# Interface variants of a minibinder against a Bacillales DUF1871 protein

A phenylalanine flanked by acidic side chains marks the binding site on the target, a DUF1871 domain-containing protein from Bacillales. The site also takes in a loop of mixed hydrophobic and acidic residues and the helix that follows it. The 93-residue binder meets this surface with its first and third helices and its terminal loops.

Target sequence: MVNKFLKDNYKKTFTIVEEIINQWDPLDLLAIDCPCDEYEFEIRQVAAAALRIDNAEELVREITEILYKAFDEDFKKSKDCLEIANKITNRLIS

Starting binder sequence: EDDDYTPKEVEELLLIFSKKFARQVGDAAKADPAVAAELTKLAAEFNKRIADYAKSGGSRKDFDAVMEAYRKFMDKFRAFAEREFDFNPFNNN

Folding the sequences together gives this model.
Amino acid sequence: MVNKFLKDNYKKTFTIVEEIINQWDPLDLLAIDCPCDEYEFEIRQVAAAALRIDNAEELVREITEILYKAFDEDFKKSKDCLEIANKITNRLIS
Amino acid sequence: EDDDYTPKEVEELLLIFSKKFARQVGDAAKADPAVAAELTKLAAEFNKRIADYAKSGGSRKDFDAVMEAYRKFMDKFRAFAEREFDFNPFNNN
């Protein structure tokens, strides 16, 4: 059996998360004109969390942990994570 | 304020990836030591190219070499991570 419907839901979620996180660019990595997928793994992890978690407060904690794990002390925008989680949650229900 | 980055600022941002790649190699070693060995070599090459970029004062040639090394590491790690860490929450077995 093809699970295309489930894959399409993840792909939609990934696209939403990708747009929001890349626009946020919390480490200014896209600003140096690097032709790279700088946040790809964090975007994949946040998208997976967003499929499991249906409230913004729990998603905030997941986003914060994912970015601290990836970037440690270089991640300095933890205050933004509530806004980011709300944007993601709002986009997923629209 | 400034949209342009100095070569030193670029180097500092590239070193963020150096630290991230080291952590990713450690994660790979827990699941597949042979892949981790390959990633270690690719990370070492990435670090060498950053050092060359810094010595040149930020030359375009050396920046392009850093990006090539970045891509080689990312391609290898992405293929591994898609298999082992199940970034897709729906298993397709």

All structures and outcomes here are computed, so statements about binding describe predicted interface quality, untested by experiment. Each round mutates the binder and is compared with the parent, the best design up to that point.

## 1. Leu13→Lys and Tyr70→His

Leu13, in the binder's first helix, rests against target Ile32, while Tyr70, in the third, grazes target Asp37 and Glu38. The double mutation is predicted to boost binding and is carried forward.

Lys13 keeps the Ile32 contact, forms a salt bridge with target Asp28 and hydrogen-bonds to the backbone of target Leu27. His70 lies against target Pro35. Lysine's hydrocarbon stem and charged tip plausibly suit this mixed loop, though either mutation could be responsible.

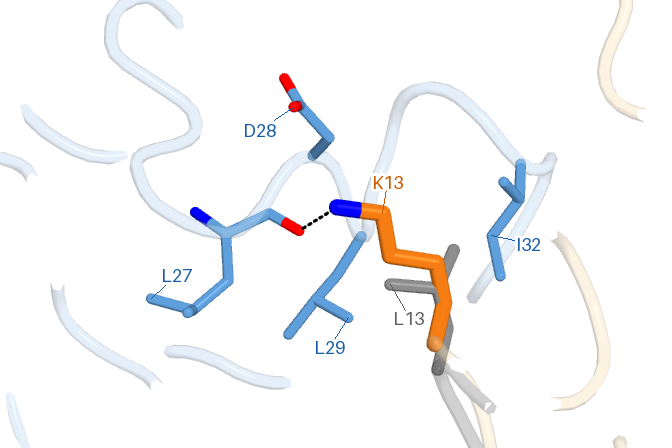
Leu13→Lys, with the old side chain in gray, the new one in orange, and target Leu27, Asp28, Leu29 and Ile32 in blue. Here and below, any dashes link polar atoms that lie close in one sampled model; only those that persist from model to model count as bonds in the text.

## 2. Arg23→Val and Met74→Gly

Arg23, in the first helix, hydrogen-bonds to the backbone of target Ala70 and leans on target Phe71. Met74, in the third, brushes target Asp37. By the model, this variant is less likely to bind, and the parent stays.

Neither replacement holds a contact, and several others shift elsewhere. Valine cannot supply arginine's hydrogen bond, and glycine tends to destabilize helices, so both may contribute.

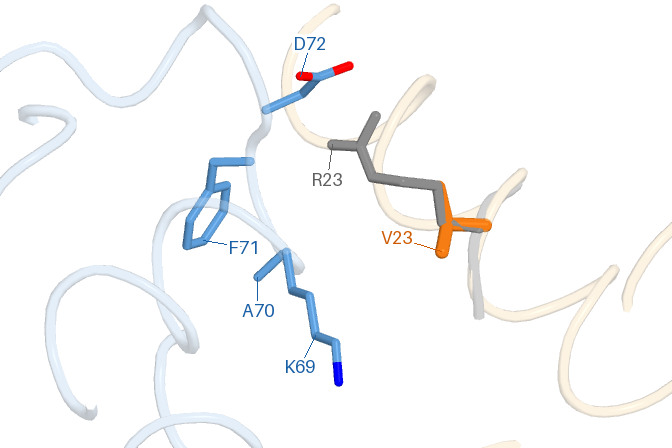
Arg23→Val beside target Lys69, Ala70, Phe71 and Asp72.

## 3. Asp27→Ile

The binder's Asp27, in the first helix, has no lasting contact with the target. Isoleucine leaves predicted binding about the same and is not kept. It only skims target Phe41, probably burying too little surface to matter, although binder Met74 and Phe85 also pick up contacts.

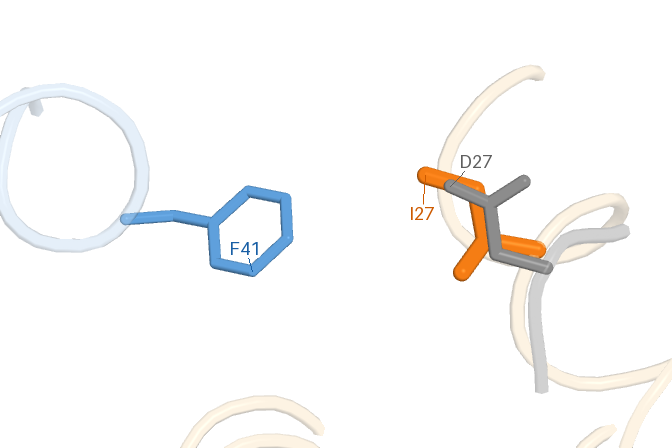
Asp27→Ile near target Phe41.

## 4. Ile16→Asp

Ile16, in the first helix, sits against target Phe71 and Asp74. Aspartate here is predicted to diminish binding and is set aside.

Asp16 keeps neither contact, and binder Lys13 loses its hydrogen bond to target Leu27. The likely cost is lost nonpolar packing, compounded by a negative charge close to the target's Asp74.

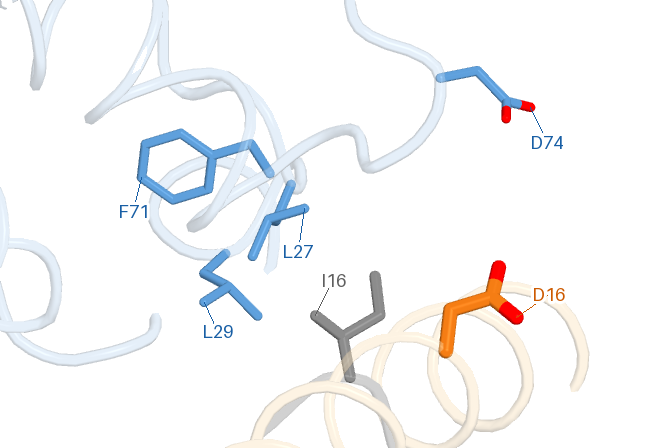
Ile16→Asp with target Leu27, Leu29, Phe71 and Asp74.

## 5. Phe63→Thr and Met67→His

In the third helix, Phe63 contacts target Asp33, and Met67 covers target Cys34 and Pro35. The model finds the variant about as likely to bind as the parent, which is retained.

Thr63 loses its contact, whereas His67 keeps both of methionine's partners. This edge of the interface appears to tolerate more polar side chains.

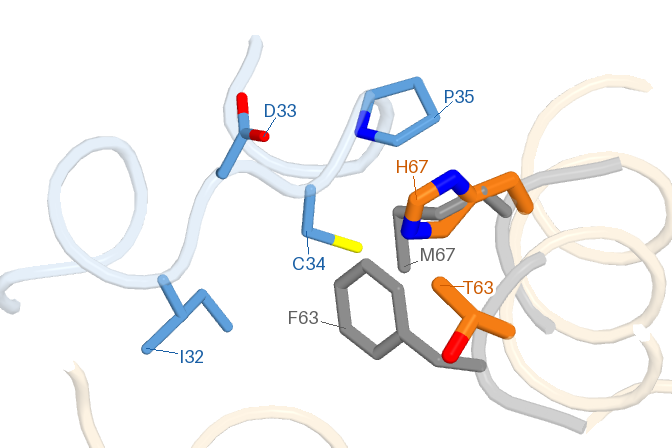
Phe63→Thr and Met67→His along target Ile32, Asp33, Cys34 and Pro35.

## 6. Val25→Ile

Val25 lies in the first helix without engaging the target. Predicted binding hardly changes with isoleucine, so valine stays. Ile25 is equally uninvolved, as might be expected of a conservative mutation outside the interface.

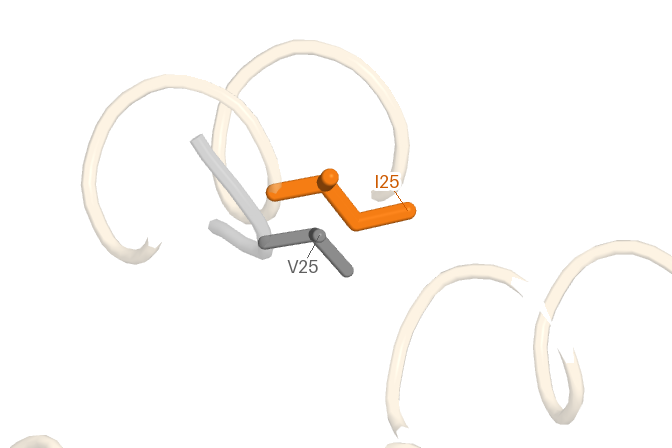
Val25→Ile, with no target residue close enough to be drawn.

## 7. Asp2→Val and Lys19→Arg

Asp2, in the N-terminal loop, has no stable partner, while Lys19, in the first helix, forms salt bridges with target Glu73 and Asp74. Together the mutations make binding more likely, by the model, and both enter the parent.

Val2 lies against target Asp33 and hydrogen-bonds to it through its own backbone. Arg19 pairs with Asp74 alone, and binder Glu1 gains a backbone hydrogen bond with target Ala31. Removing a negative charge may let the terminus settle on the acidic loop, but the two mutations' effects are not separated.

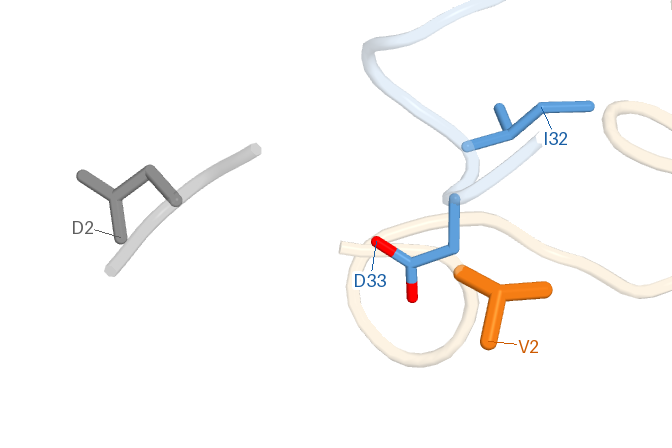
Asp2→Val near target Ile32 and Asp33, with the old binder laid onto the new pose.

## 8. Leu14→Ala and Arg23→His

Leu14, in the first helix, lightly touches target Ile32 and Cys34, and Arg23 engages the target's Ala70 backbone and Phe71. The pair is predicted to diminish binding and is dropped.

Ala14 falls out of contact, and His23 only grazes target Ala70 and Asp72. Histidine is probably too short to reproduce arginine's hydrogen bond, though trimming Leu14 may also cost something.

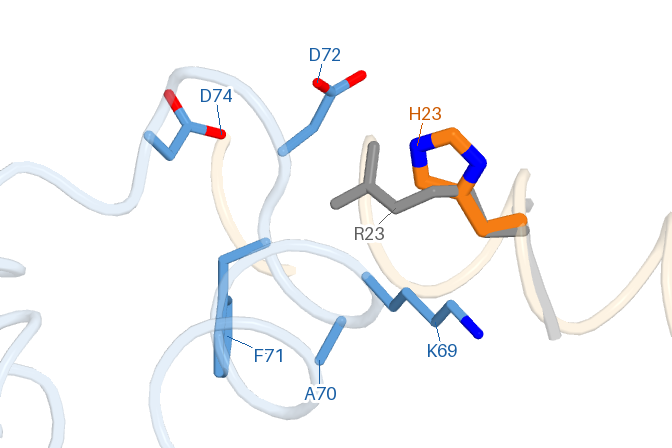
Arg23→His with target Lys69, Ala70, Phe71, Asp72 and Asp74.

## 9. Arg23→Glu

This round changes only Arg23, the partner of target Ala70 and Phe71. The glutamate variant is less likely to bind, by the model, and arginine remains.

Glu23 loses both contacts and places its negative charge near target Asp72. Repulsion may add to the penalty, but what valine, histidine and glutamate share is the loss of arginine's hydrogen bond and packing.

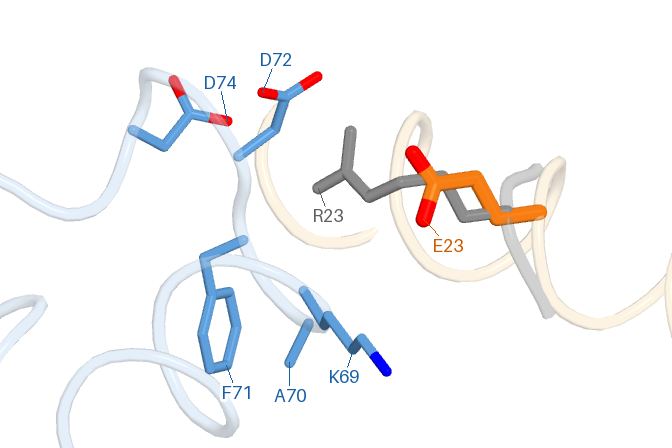
Arg23→Glu with target Lys69, Ala70, Phe71, Asp72 and Asp74.

## 10. Tyr5→Trp

Tyr5, in the N-terminal loop, lies over target Ala31 and Ile32. Tryptophan has no clear effect on predicted binding and is not adopted. It preserves both contacts and extends to target Asp28, suggesting that tyrosine already covers the useful surface.

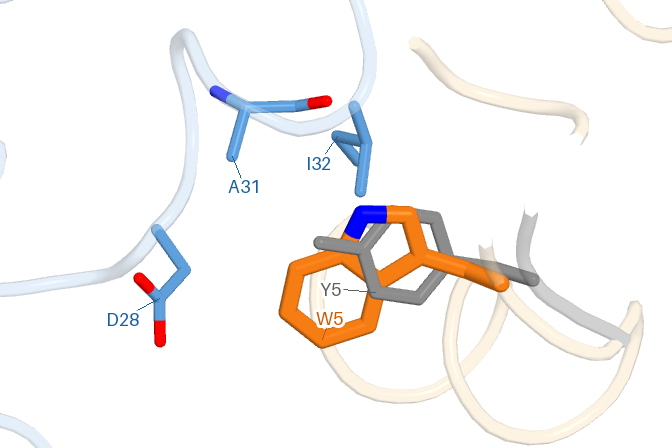
Tyr5→Trp beside target Asp28, Ala31 and Ile32.

## 11. Gln24→Phe and Glu82→Ala

Gln24, in the first helix, just reaches target Phe41. Glu82, in the third, forms a salt bridge with target Arg44 but also sits near the like-charged target Glu40. Modelled binding stays about level, and the parent is unchanged.

Phe24 touches Phe41 only lightly, and Ala82 has no partner. Removing an attraction and a repulsion together may roughly cancel out.

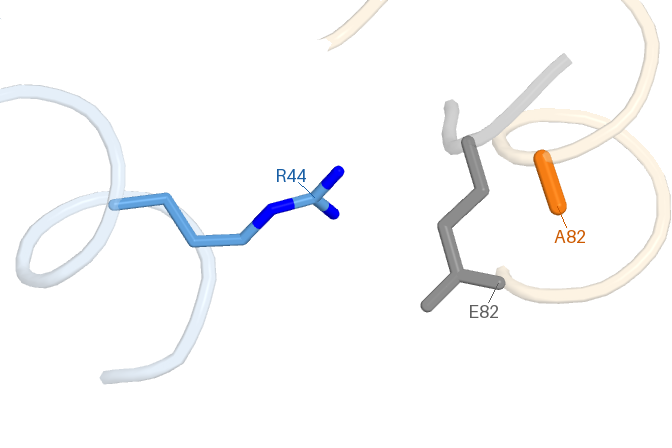
Glu82→Ala near target Arg44.

## 12. Glu1→Ser

The binder's Glu1 shares a backbone-to-backbone hydrogen bond with target Ala31, with its carboxylate near target Asp33. Serine is predicted to boost binding and joins the parent.

Ser1 retains the hydrogen bond without the negative charge. Since this is the only mutation, relief of repulsion from Asp33 is the likely explanation.

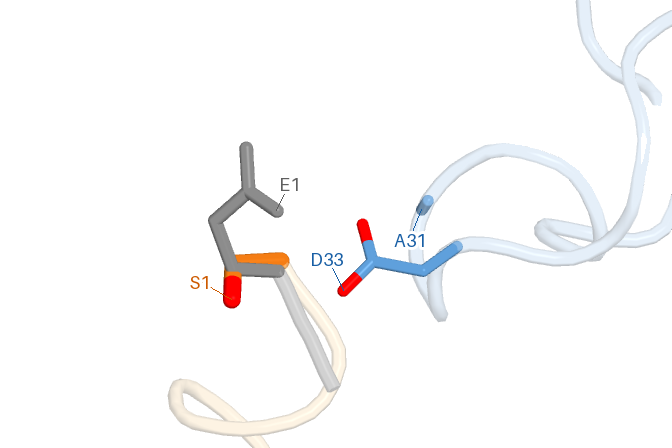
Glu1→Ser beside target Ala31 and Asp33.

## 13. Ile16→His and Arg19→Lys

In the current parent, Ile16 nestles among target Leu27, Leu29, Phe71 and Asp74, and Arg19 pairs with that same aspartate. By the model, the double mutant is far less likely to bind, and it is discarded.

His16 hydrogen-bonds to Asp74 and still touches both leucines, but loses Phe71. Lys19 keeps the salt bridge, while binder Arg23 also loses its hold on Phe71. A polar ring at position 16 may disrupt packing around this phenylalanine, though a contribution from Lys19 cannot be excluded.

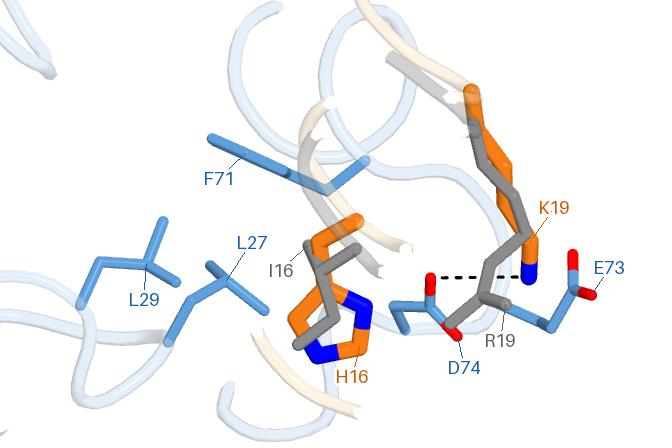
Ile16→His and Arg19→Lys with target Leu27, Leu29, Phe71, Glu73 and Asp74.

## 14. Lys20→Val and Phe90→Lys

Lys20, in the first helix, forms salt bridges with target Glu38 and Glu42 and lies along target Ala70 and Phe71. Phe90, in the C-terminal loop, touches target Leu6. These mutations are predicted to diminish binding, and neither is kept.

Val20 retains only Phe71, and Lys90 makes no persistent contact. The missing salt bridges are a plausible cause, alongside the lost hydrophobic contact in the tail.

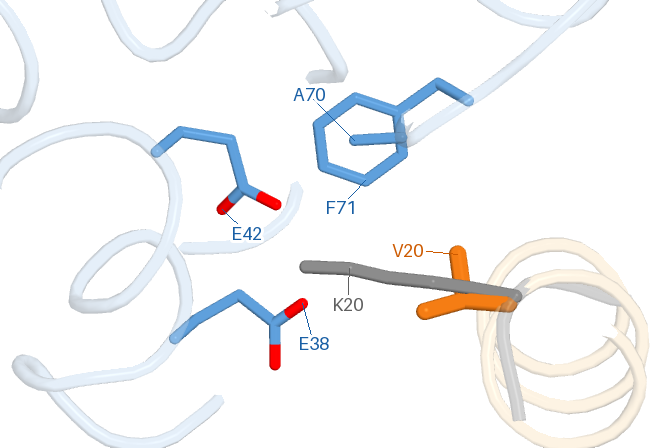
Lys20→Val with target Glu38, Glu42, Ala70 and Phe71.

## 15. Lys20→Phe and Arg23→Ser

Lys20 links the target's Glu38 and Glu42, while Arg23 hydrogen-bonds to the backbone of target Ala70 and Phe71. Replacing both is predicted to diminish binding sharply, so the parent stands.

Phe20 still lies against Ala70 and Phe71 but cannot pair with the glutamates, and Ser23 merely brushes target Lys69. Packing alone apparently cannot replace this polar network.

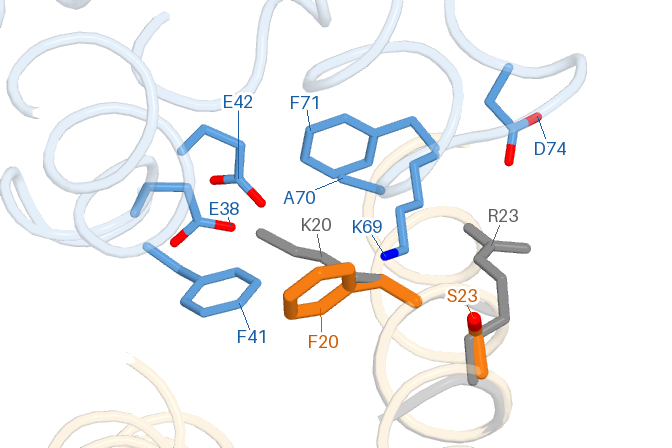
Lys20→Phe and Arg23→Ser among target residues including Glu38, Glu42, Lys69, Ala70 and Phe71.

## 16. Ile16→Val and Lys20→Phe

Ile16 contacts target Leu27, Leu29, Phe71 and Asp74. One helical turn along, Lys20 pairs with target Glu38 and Glu42. The model rates this variant much less likely to bind, and it goes no further.

Val16 loses Leu29, and Phe20 again forfeits the salt bridges, this time with Arg23 present. Every variant lacking Lys20 fares worse, which points to its charge, although each carries a second mutation.

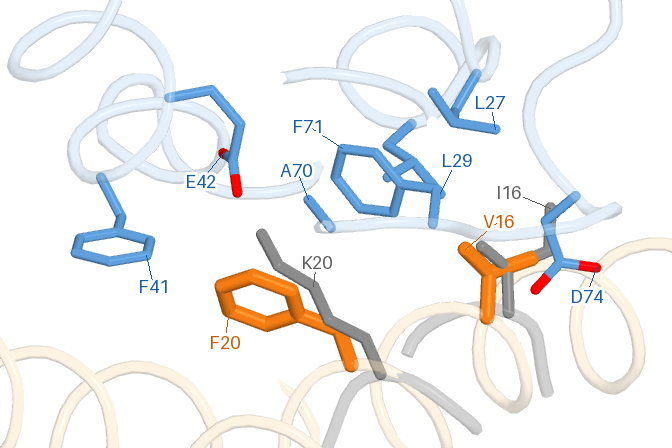
Ile16→Val and Lys20→Phe among target residues including Leu27, Leu29, Glu42, Ala70 and Phe71.

## 17. Phe17→Val

Phe17, in the first helix, presses against target Leu29, Cys34 and Glu38. Valine is predicted to boost binding greatly and is carried forward.

Val17 keeps Leu29 and Glu38 but gives up Cys34. Binder His70 now reaches Glu38 too, and binder Arg78 comes near the like-charged target Arg44. The smaller side chain may relieve crowding and let the helices seat better, but the contacts alone do not explain so large a gain.

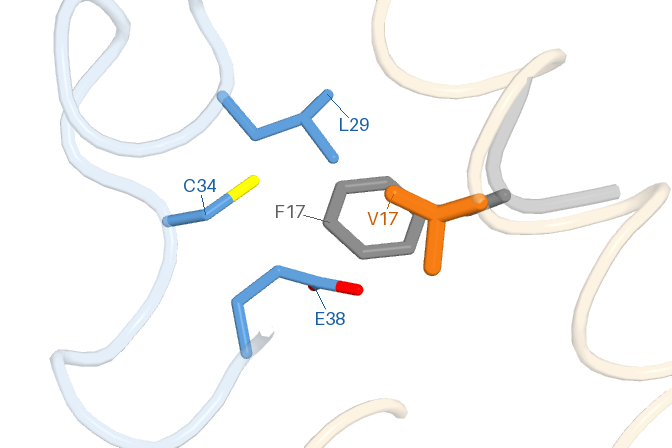
Phe17→Val with target Leu29, Cys34 and Glu38.

## 18. Phe87→Leu and Phe90→Trp

In the C-terminal loop, Phe87 rests on target Arg44 and Gln45, and Phe90 on target Leu6. The variant is about as likely to bind as the parent, by the model, and is not retained.

Leu87 loses its contacts, while Trp90 stays on Leu6. The packing at position 87 seems to contribute little.

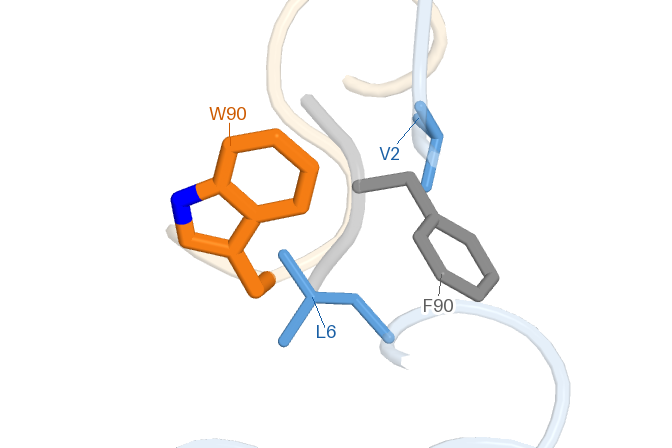
Phe90→Trp near target Val2 and Leu6, with the old binder laid onto the new pose.

## 19. Gly26→Asp and Phe87→Glu

Gly26, in the first helix, has no regular target partner, and Phe87 lies against target Arg44 and Gln45. Predicted binding is essentially unchanged, and the parent is kept.

Neither acidic residue settles against the target, and Glu87 forms no salt bridge with Arg44. This again suggests that the ring at position 87 is dispensable.

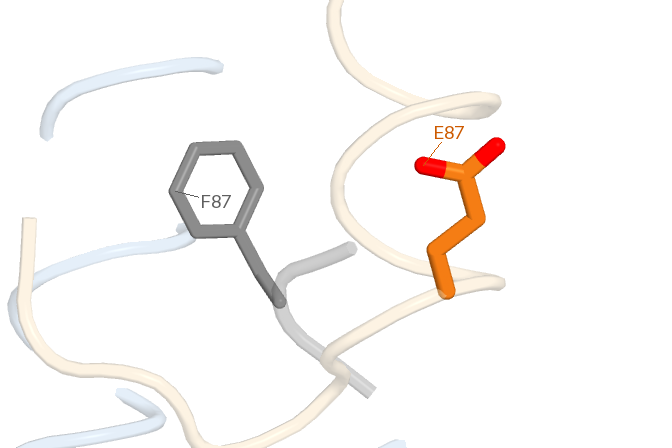
Phe87→Glu, with the old binder laid onto the new pose and no target residue close enough to be drawn.

## The highest-ranked design

The round 17 variant ranks highest and is far more likely to bind than the starting design, by the model. It carries Glu1→Ser, Asp2→Val, Leu13→Lys, Phe17→Val, Lys19→Arg and Tyr70→His.

Final binder sequence: SVDDYTPKEVEEKLLIVSRKFARQVGDAAKADPAVAAELTKLAAEFNKRIADYAKSGGSRKDFDAVMEAHRKFMDKFRAFAEREFDFNPFNNN

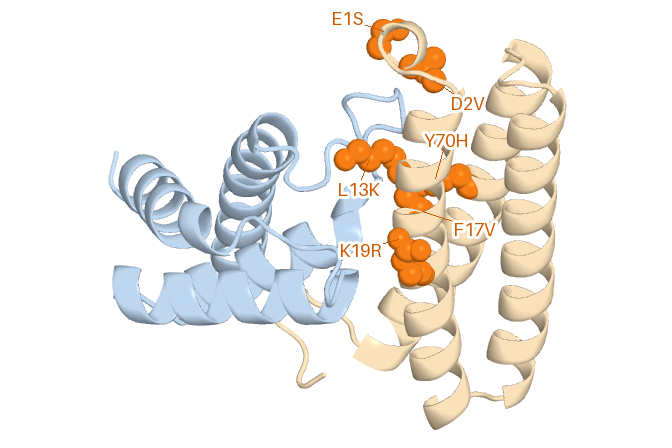
The whole final complex, with the target in pale blue, the binder in pale orange and side chains that differ from the start as orange spheres.

## What this target wants from a binder

The predictions favor a first helix that surrounds compact hydrophobic residues with long, positively charged ones. Binder Lys13 pairs with target Asp28, Arg19 with target Asp74, and Lys20 with target Glu38 and Glu42, while Arg23 hydrogen-bonds to the target backbone at Ala70 and Phe71. Between them, the model prefers isoleucine at position 16, against target Phe71, and valine over phenylalanine at 17. Single mutations support the preferences at 16, 17 and 23, whereas those at 13, 19 and 20 rest on paired changes.

At the binder's N-terminus, uncharged side chains are favored where the backbone meets target Ala31 and Asp33. The third helix adds packing, with Met67 and His70 at target Pro35, and Met74 and Phe77 at target Phe41. Binder positions 5, 24 to 27, 63, 67, 82 and 87 accept the replacements tried with little predicted effect.

The predictions argue against acidic side chains at positions 1, 16 and 23, a bulky ring at 17, and trading Lys20 or Arg23 for residues that lack their charge and reach.